The target is a DUF3783 domain-containing protein from Oscillospiraceae.

Target sequence: MPKQTLLLYDPHGAPWVPKLRQMCAIQGLRLRTVEDADLGRPVAALAEGLRPAGEVQPFPPIPEPVLVFCSVGSQQLDRLLQALRKMEVPRTCLKAVLTQSNAQWPFYTLYEELSREREAMPG

Starting minibinder sequence: QEEEEEAEEGETPEAFAARAAARGRPRVRPSPASDYVFVRVGNRVALFFSVEVDGRRRHRLYFRPRQ

All structures and binding outcomes here are computed predictions, and none has been measured.

## Design 1: A33L+R40T

In the starting binder, which is the first parent, the backbone of loop residue A33 hydrogen bonds to target R91. R40, on the binder's first strand, lies against target S101 and W105 and forms a salt bridge with E113. With A33L+R40T in place, the binder is predicted to roughly match the parent, and the edits are not kept.

L33 only grazes target R91. T40 loses the salt bridge but retains the packing on target S101 and W105 and a backbone hydrogen bond to T99, which suggests the bridge is dispensable.

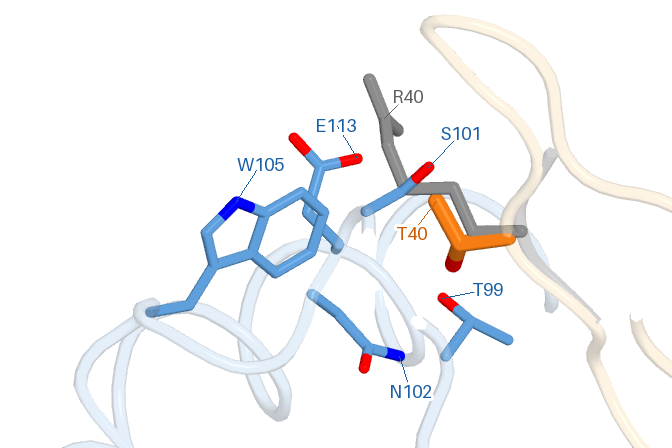
R40T beside target T99, S101, W105 and E113, with the old side chain gray, the new one orange and target residues blue. Each close-up shows one of several predicted models, with close polar atoms joined by dashes; the text follows the consensus of the predictions, so the two can differ.

## Design 2: F38L+R57E

Binder F38 pairs the first strand's backbone with target K95 and V97 and rests against A96, L114, E117 and R118. Binder R57, on the third strand, forms a salt bridge with target D78. The F38L+R57E variant is predicted to bind far less strongly than the parent.

No reliable bound structure emerges. Leucine may underfill the ring's site, and glutamate may repel target D78, but the two effects cannot be separated.

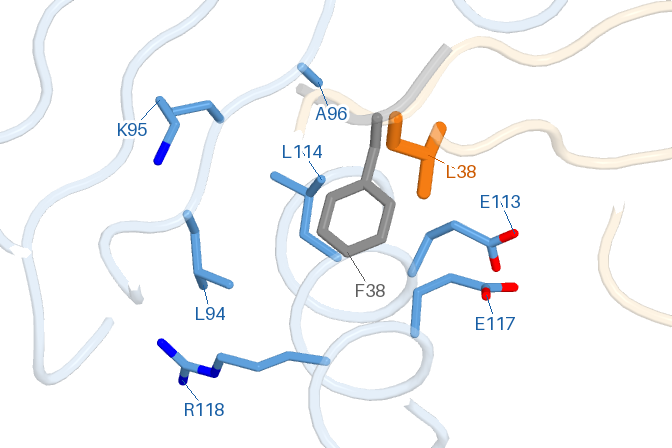
F38L among target K95, A96, L114, E117 and R118.

## Design 3: D35E+R57L

Binder loop residue D35 forms salt bridges with target R85 and R91, while binder R57 pairs with target D78 and touches Q82. In the prediction, D35E+R57L leaves the binder holding the target far less tightly.

The longer E35 trades both arginines for target K95 and L81, and L57 retains only target Q82. The new salt bridge to K95 may be poor compensation for those lost.

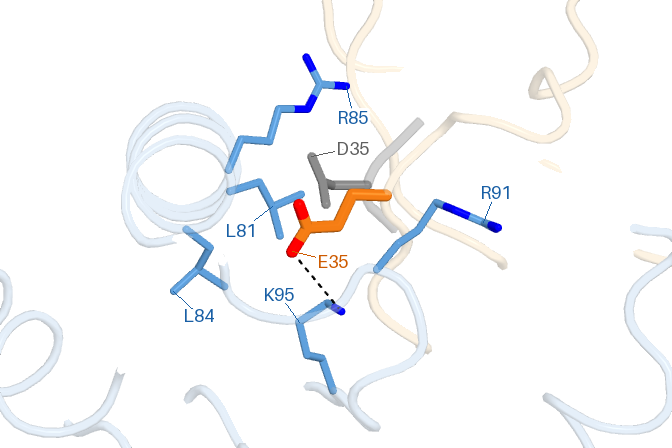
D35E with target L81, R85, R91 and K95.

## Design 4: R29E+F48L

Binder loop residue R29 skims target P122, and F48, on the binder's second strand, covers target S74, L77 and L81. R29E+F48L is expected to impair binding.

E29 has no lasting contact, L48 scarcely reaches target L77, and binder H59 leaves target Q75. The likeliest cost is that leucine covers less of this helix face than phenylalanine does.

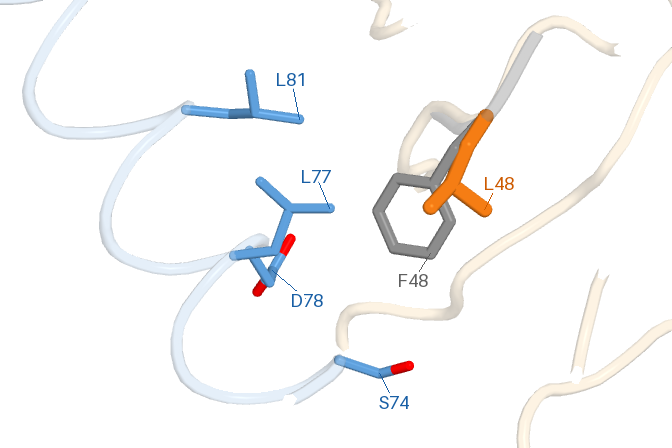
F48L facing target S74, L77, D78 and L81.

## Design 5: A7I+F38R+F48Y+R64Y

In the binder's loops, A7 brushes target S74 and R64 forms a salt bridge with target E117. Binder F38 sits against target A96 and L114, and binder F48 against target L77 and L81. With all four edits in place, the binder is predicted to fall far short of the parent.

The complex cannot be modelled with confidence. Putting charged arginine into the largely nonpolar site of binder F38 is a plausible cause, though the other edits may contribute.

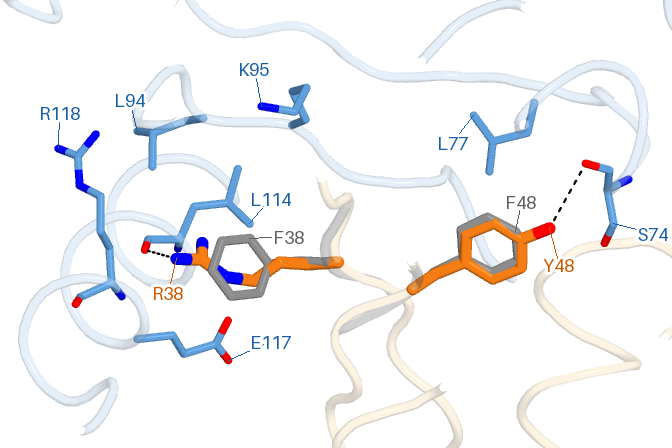
F38R+F48Y with target S74, L77, K95, L114, E117 and R118.

## Design 6: E14H+D35N+R57Q+R64M

E14, in the binder's helix, touches target T99 and hydrogen bonds to the backbone of Q100. Binder D35 pairs with target R85 and R91, binder R57 with target D78, and binder R64 with target E117. This variant is expected to bind much less strongly.

Its placement on the target is uncertain, so no new contacts can be assigned. Removing so many complementary charges together may be the problem.

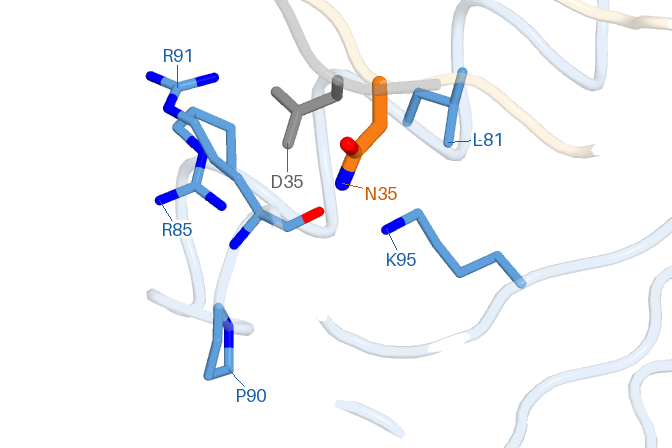
D35N laid onto the parent's pose, near target L81, R85, R91 and K95.

## Design 7: R29P+S34A

Binder R29 and S34 lie in the loop before the first strand, in glancing contact with target P122 and R91 respectively. As modelled, R29P+S34A leaves the binder gripping the target more tightly, and this design becomes the parent.

P29 makes no persistent contact and A34 still only grazes target R91, so the contacts do not explain the gain. Proline may stiffen the loop in a useful shape.

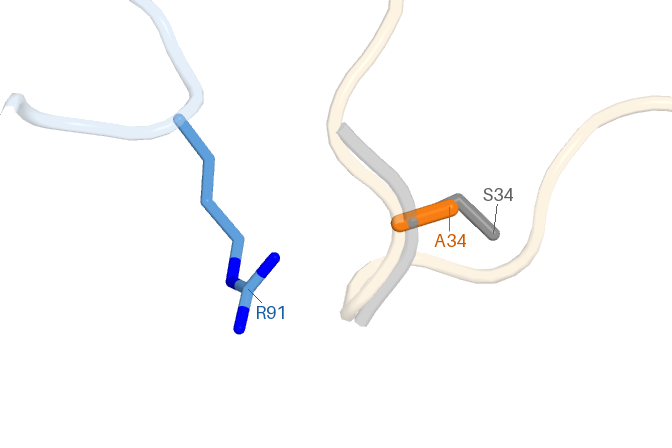
S34A next to target R91.

## Design 8: A33V+F48Y

In this parent, binder A33 lightly touches target R91, and binder F48 lies on target S74, L77 and L81. A33V+F48Y is predicted to impair binding severely.

V33 remains marginal. Y48 hydrogen bonds to the backbone of target S74 but loses L81, and binder R57 ends up near the like-charged target R85. Accommodating the hydroxyl may cost more than its bond returns.

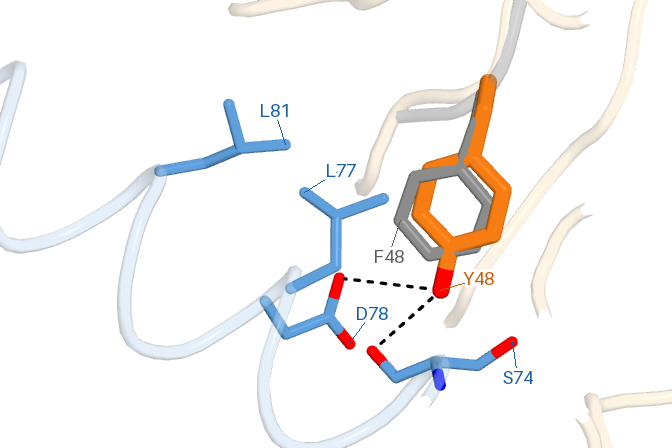
F48Y against target S74, L77, D78 and L81.

## Design 9: A33D+R64L

Binder A33 is at the edge of target R91, while binder R64 pairs with target E117 and touches A120. With A33D+R64L in place, the binder is predicted to outbind the parent, and both edits carry forward.

The D33 backbone hydrogen bonds to target R85, and L64 rests on target E117, which now pairs with binder R40. Binder F38 and Y62 gain contact with target M121 and P122 respectively. An acid may suit the nearby arginines, and leucine may allow closer packing, but neither edit is tested alone.

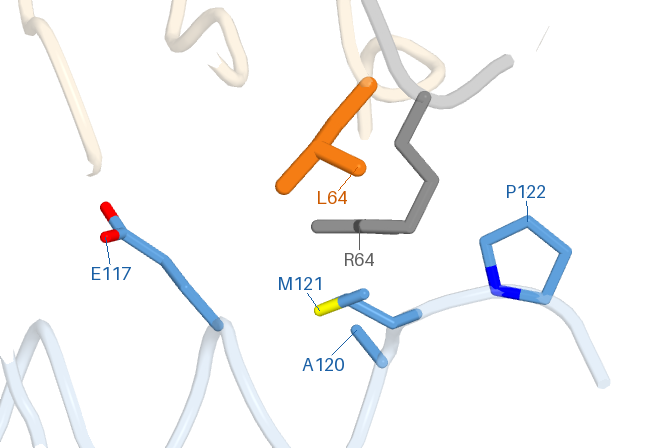
R64L near target E117, A120, M121 and P122.

## Design 10: E5V+E8L+V51A+H59P

E5 and E8, in the binder's opening loop, and V51, on its second strand, have no stable target contact. Binder H59, on the third strand, touches target S74, Q75 and D78. The variant is computed to bind more strongly and becomes the parent.

V5, L8 and A51 stay off the target, and P59 touches only target D78. Binder T12 gains a backbone hydrogen bond to target S74 and binder E14 settles against target Q100, although binder R57 loses its salt bridge. A small shift in seating may be responsible, but the contacts give no clear explanation.

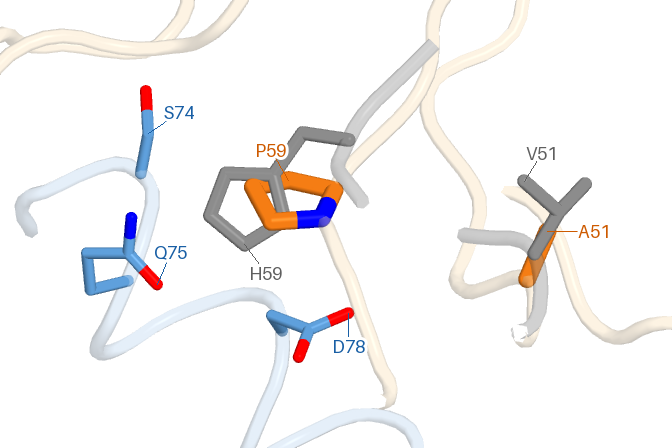
H59P+V51A with target S74, Q75 and D78.

## Design 11: F16I+V45R

F16, in the binder's helix, grazes target S74, and V45, on its second strand, leans on target E117. The prediction is that F16I+V45R leaves the binder attached far less tightly.

I16 remains peripheral. R45 forms a salt bridge with target E117 as binder R40 loses its own, and the contacts just gained by binder T12 and E14 disappear. The two arginines may be competing for one acid.

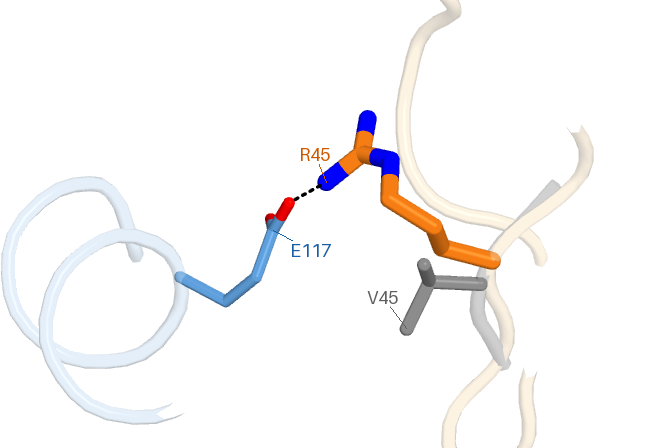
V45R beside target E117.

## Design 12: P13V+A34S

P13, in the binder's helix, nestles against target G73, S74, L77 and V97. The backbone of binder A34 now hydrogen bonds to target R91. P13V+A34S is predicted to make little difference to binding, so the parent stays.

V13 preserves most of the packing and adds a backbone hydrogen bond with target V72, while S34 loses the bond to target R91. A small nonpolar residue seems adequate at binder position 13, although a gain and a loss could be cancelling.

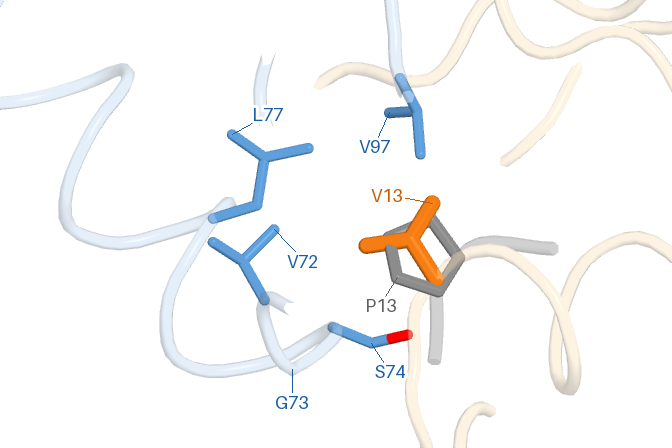
P13V among target V72, G73, S74, L77 and V97.

## Design 13: E11S+V39L+V45K+Q67E

Binder loop residue E11 hydrogen bonds through its backbone to target S74, and first-strand V39 contacts target V97. Binder V45 touches target E117, and the terminal Q67 skims target R116. With these edits in place, the binder is expected to underperform the parent by a wide margin.

S11 retains only part of the bonding to target S74, L39 stays on target V97, K45 pairs with target E117, and E67 is free. Binder Y36 loses target K95 and M121, and binder F38 loses target R118. The larger side chains at 39 and 45 may unsettle the central strand.

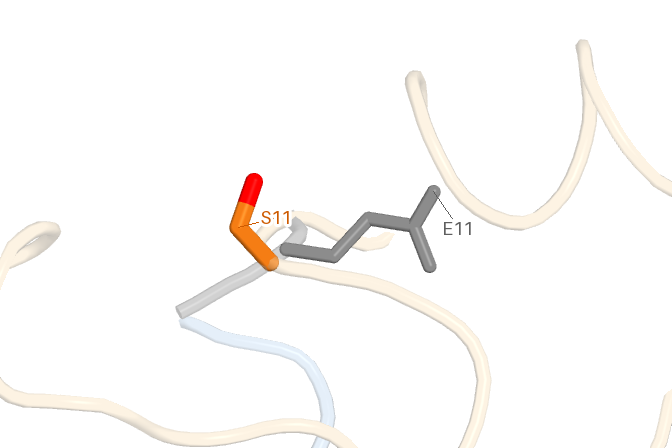
E11S, with no target residue close enough to be drawn.

## Design 14: E11I+E14D

Binder E11 holds target S74 through its backbone, and binder E14 lies against target T99 and Q100, hydrogen bonding to the latter's backbone. The E11I+E14D variant is predicted to bind far less strongly.

I11 keeps its backbone bonds, but D14 no longer reaches target Q100, and binder T12 loses its bond to target S74. Aspartate is probably too short here, though isoleucine may also disturb the loop.

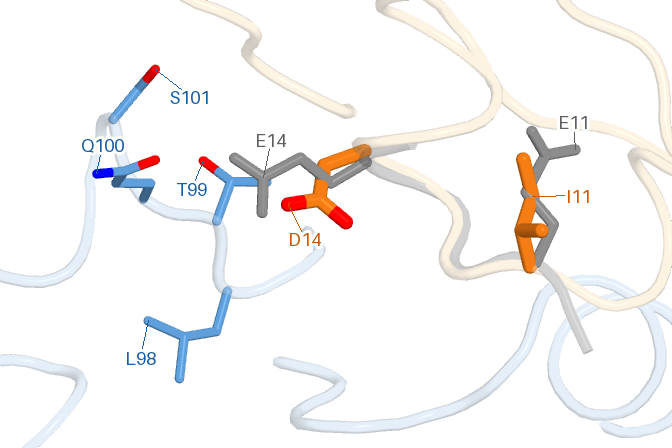
E11I+E14D with target L98, T99, Q100 and S101.

## Design 15: D33A+F48Y

The backbone of binder D33 bonds to target R85, and binder F48 covers target S74, L77, D78 and L81. As computed, D33A+F48Y leaves the binder holding the target less tightly.

A33 keeps the backbone bond. Y48 again bonds to the backbone of target S74, but it and binder P59 lose target D78, and binder R57 again approaches target R85. The resemblance to design 8 suggests that the hydroxyl disturbs the fit along this helix.

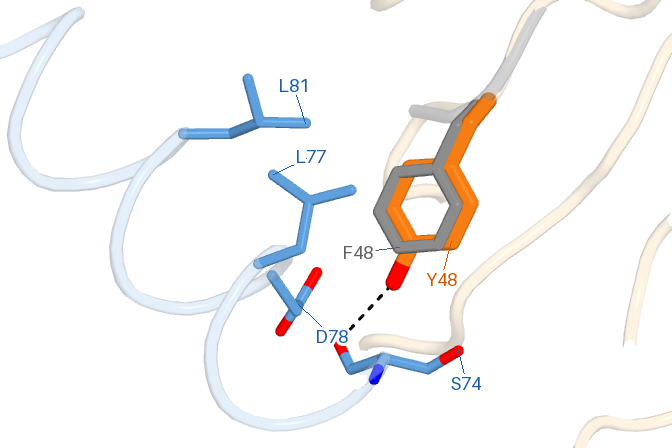
F48Y alongside target S74, L77, D78 and L81.

## Design 16: V39I+L47Y

Binder V39 rests on target V97, and L47, on the binder's second strand, on target M121. V39I+L47Y is predicted to weaken binding.

Both contacts survive, and Y47 adds hydrogen bonds to the backbone of target E117 and M121. However, binder F38 loses target M121, so the extra bulk from either edit may displace existing packing.

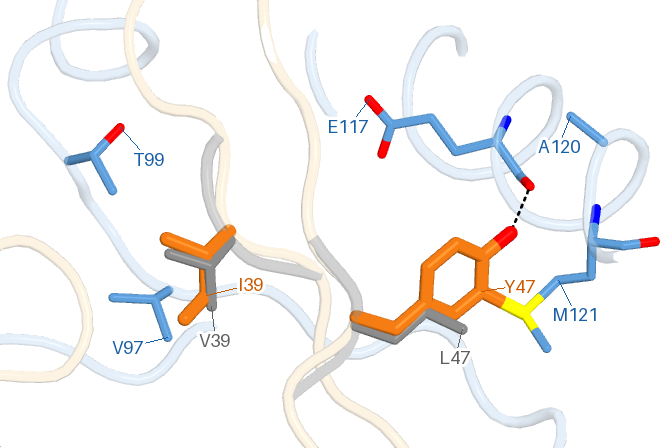
V39I+L47Y near target V97, T99, E117 and M121.

## Design 17: P13T+L64E

Binder P13 fits against target G73, S74, L77 and V97, and binder L64 against target E117. With P13T+L64E in place, the binder is modelled to underperform the parent.

T13 hydrogen bonds to the backbone of target V72, G73 and S74, while binder T12, E14 and F38 each give up some contact. E64 sits close to target E117, and repulsion between these acids is a likely cost.

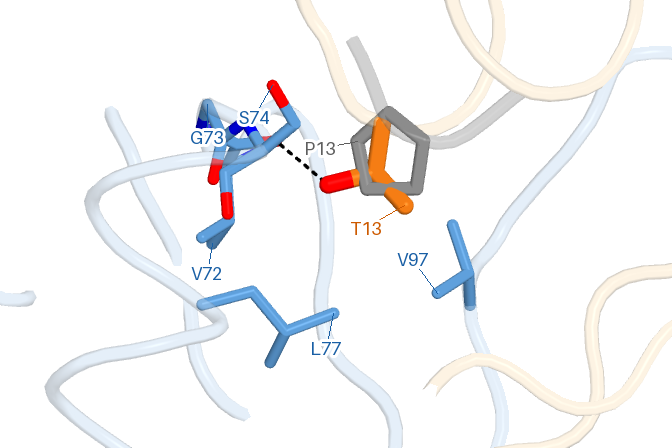
P13T with target V72, G73, S74, L77 and V97.

## Design 18: E11N+L64A

Binder E11 makes backbone hydrogen bonds to target S74, and binder L64 lies along target E117. The E11N+L64A variant is expected to bind less strongly.

N11 preserves the bonds, but A64 falls out of contact. Binder F38 loses target M121 and binder R40 its bridge to target E117, which pairs with binder R66 instead. Leucine's bulk probably helps organize this corner.

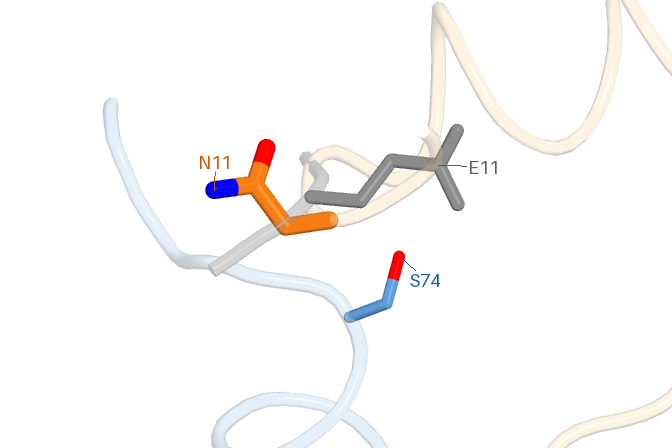
E11N beside target S74.

## Design 19: A18R+A34S+F48A+S50A

A18, in the binder's helix, is clear of the target, and the backbone of binder A34 bonds to target R91. On the second strand, binder F48 covers target S74, L77, D78 and L81, and binder S50 hydrogen bonds to target D78. In the prediction, these edits leave the binder bound less tightly.

R18 and S34 merely brush target Q100 and R91 respectively. A48 hardly reaches the target leucines, and A50 touches target D78 without a hydrogen bond. These losses probably outweigh the restored salt bridge between binder R57 and target D78.

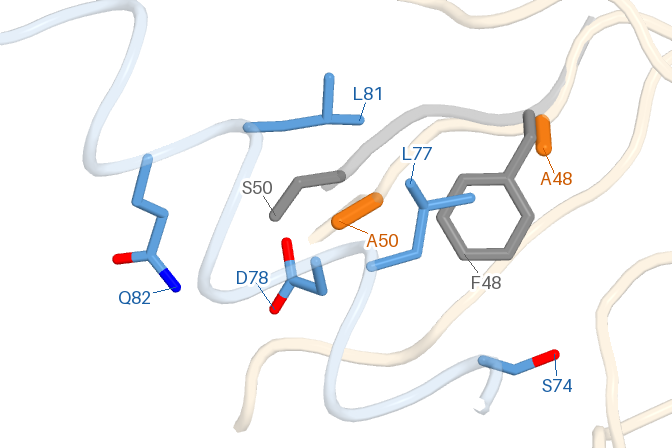
F48A+S50A facing target S74, L77, D78, L81 and Q82.

## The best design and what the target favors

Design 10 is the best overall, with a confidently modelled interface and predicted binding far stronger than that of the start. It carries R29P+S34A, A33D+R64L and E5V+E8L+V51A+H59P.

Final sequence: QEEEVEALEGETPEAFAARAAARGRPRVPPSPDADYVFVRVGNRVALFFSAEVDGRRRPRLYFLPRQ

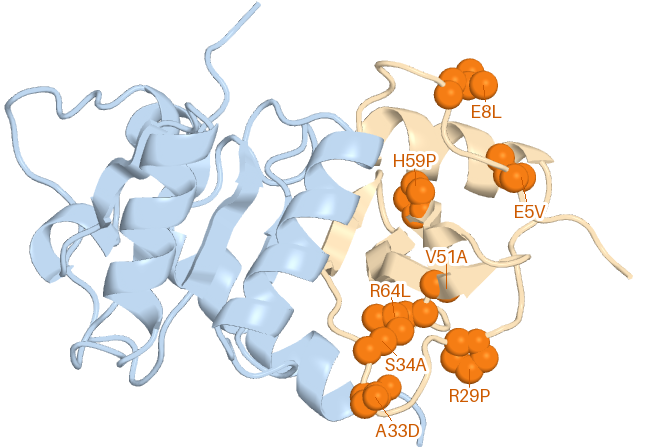
The whole final complex, with the target pale blue, the binder pale orange and side chains that differ from the start as orange spheres.

The predictions favor a binder strand that pairs with the target strand from K95 to V97, with nonpolar side chains covering the helices on either side. Binder F38 reaches target L114 and M121, and binder F48 covers target L77 and L81. Every design replacing either phenylalanine is predicted to bind less well, even with tyrosine at 48. Compact nonpolar residues at binder V37, V39, V45 and L47 complete this core.

Around it, the predictions favor proline or valine at binder position 13, a glutamate at 14 long enough to reach target Q100, an aspartate at 35 beside target R85, and a serine at 50 that bonds to target D78. Leucine suits binder position 64, leaving binder R40 to pair with target E117. Prolines at binder positions 29 and 59 accompany predicted gains, perhaps by controlling shape.

The predictions argue against an acid or a very small residue at binder position 64, a positive charge at 45, and added bulk at 39 or 47. They also disfavor new hydrogen bonds or salt bridges that come at the expense of existing packing. Because every design combines edits, each of these preferences for a single position remains an inference.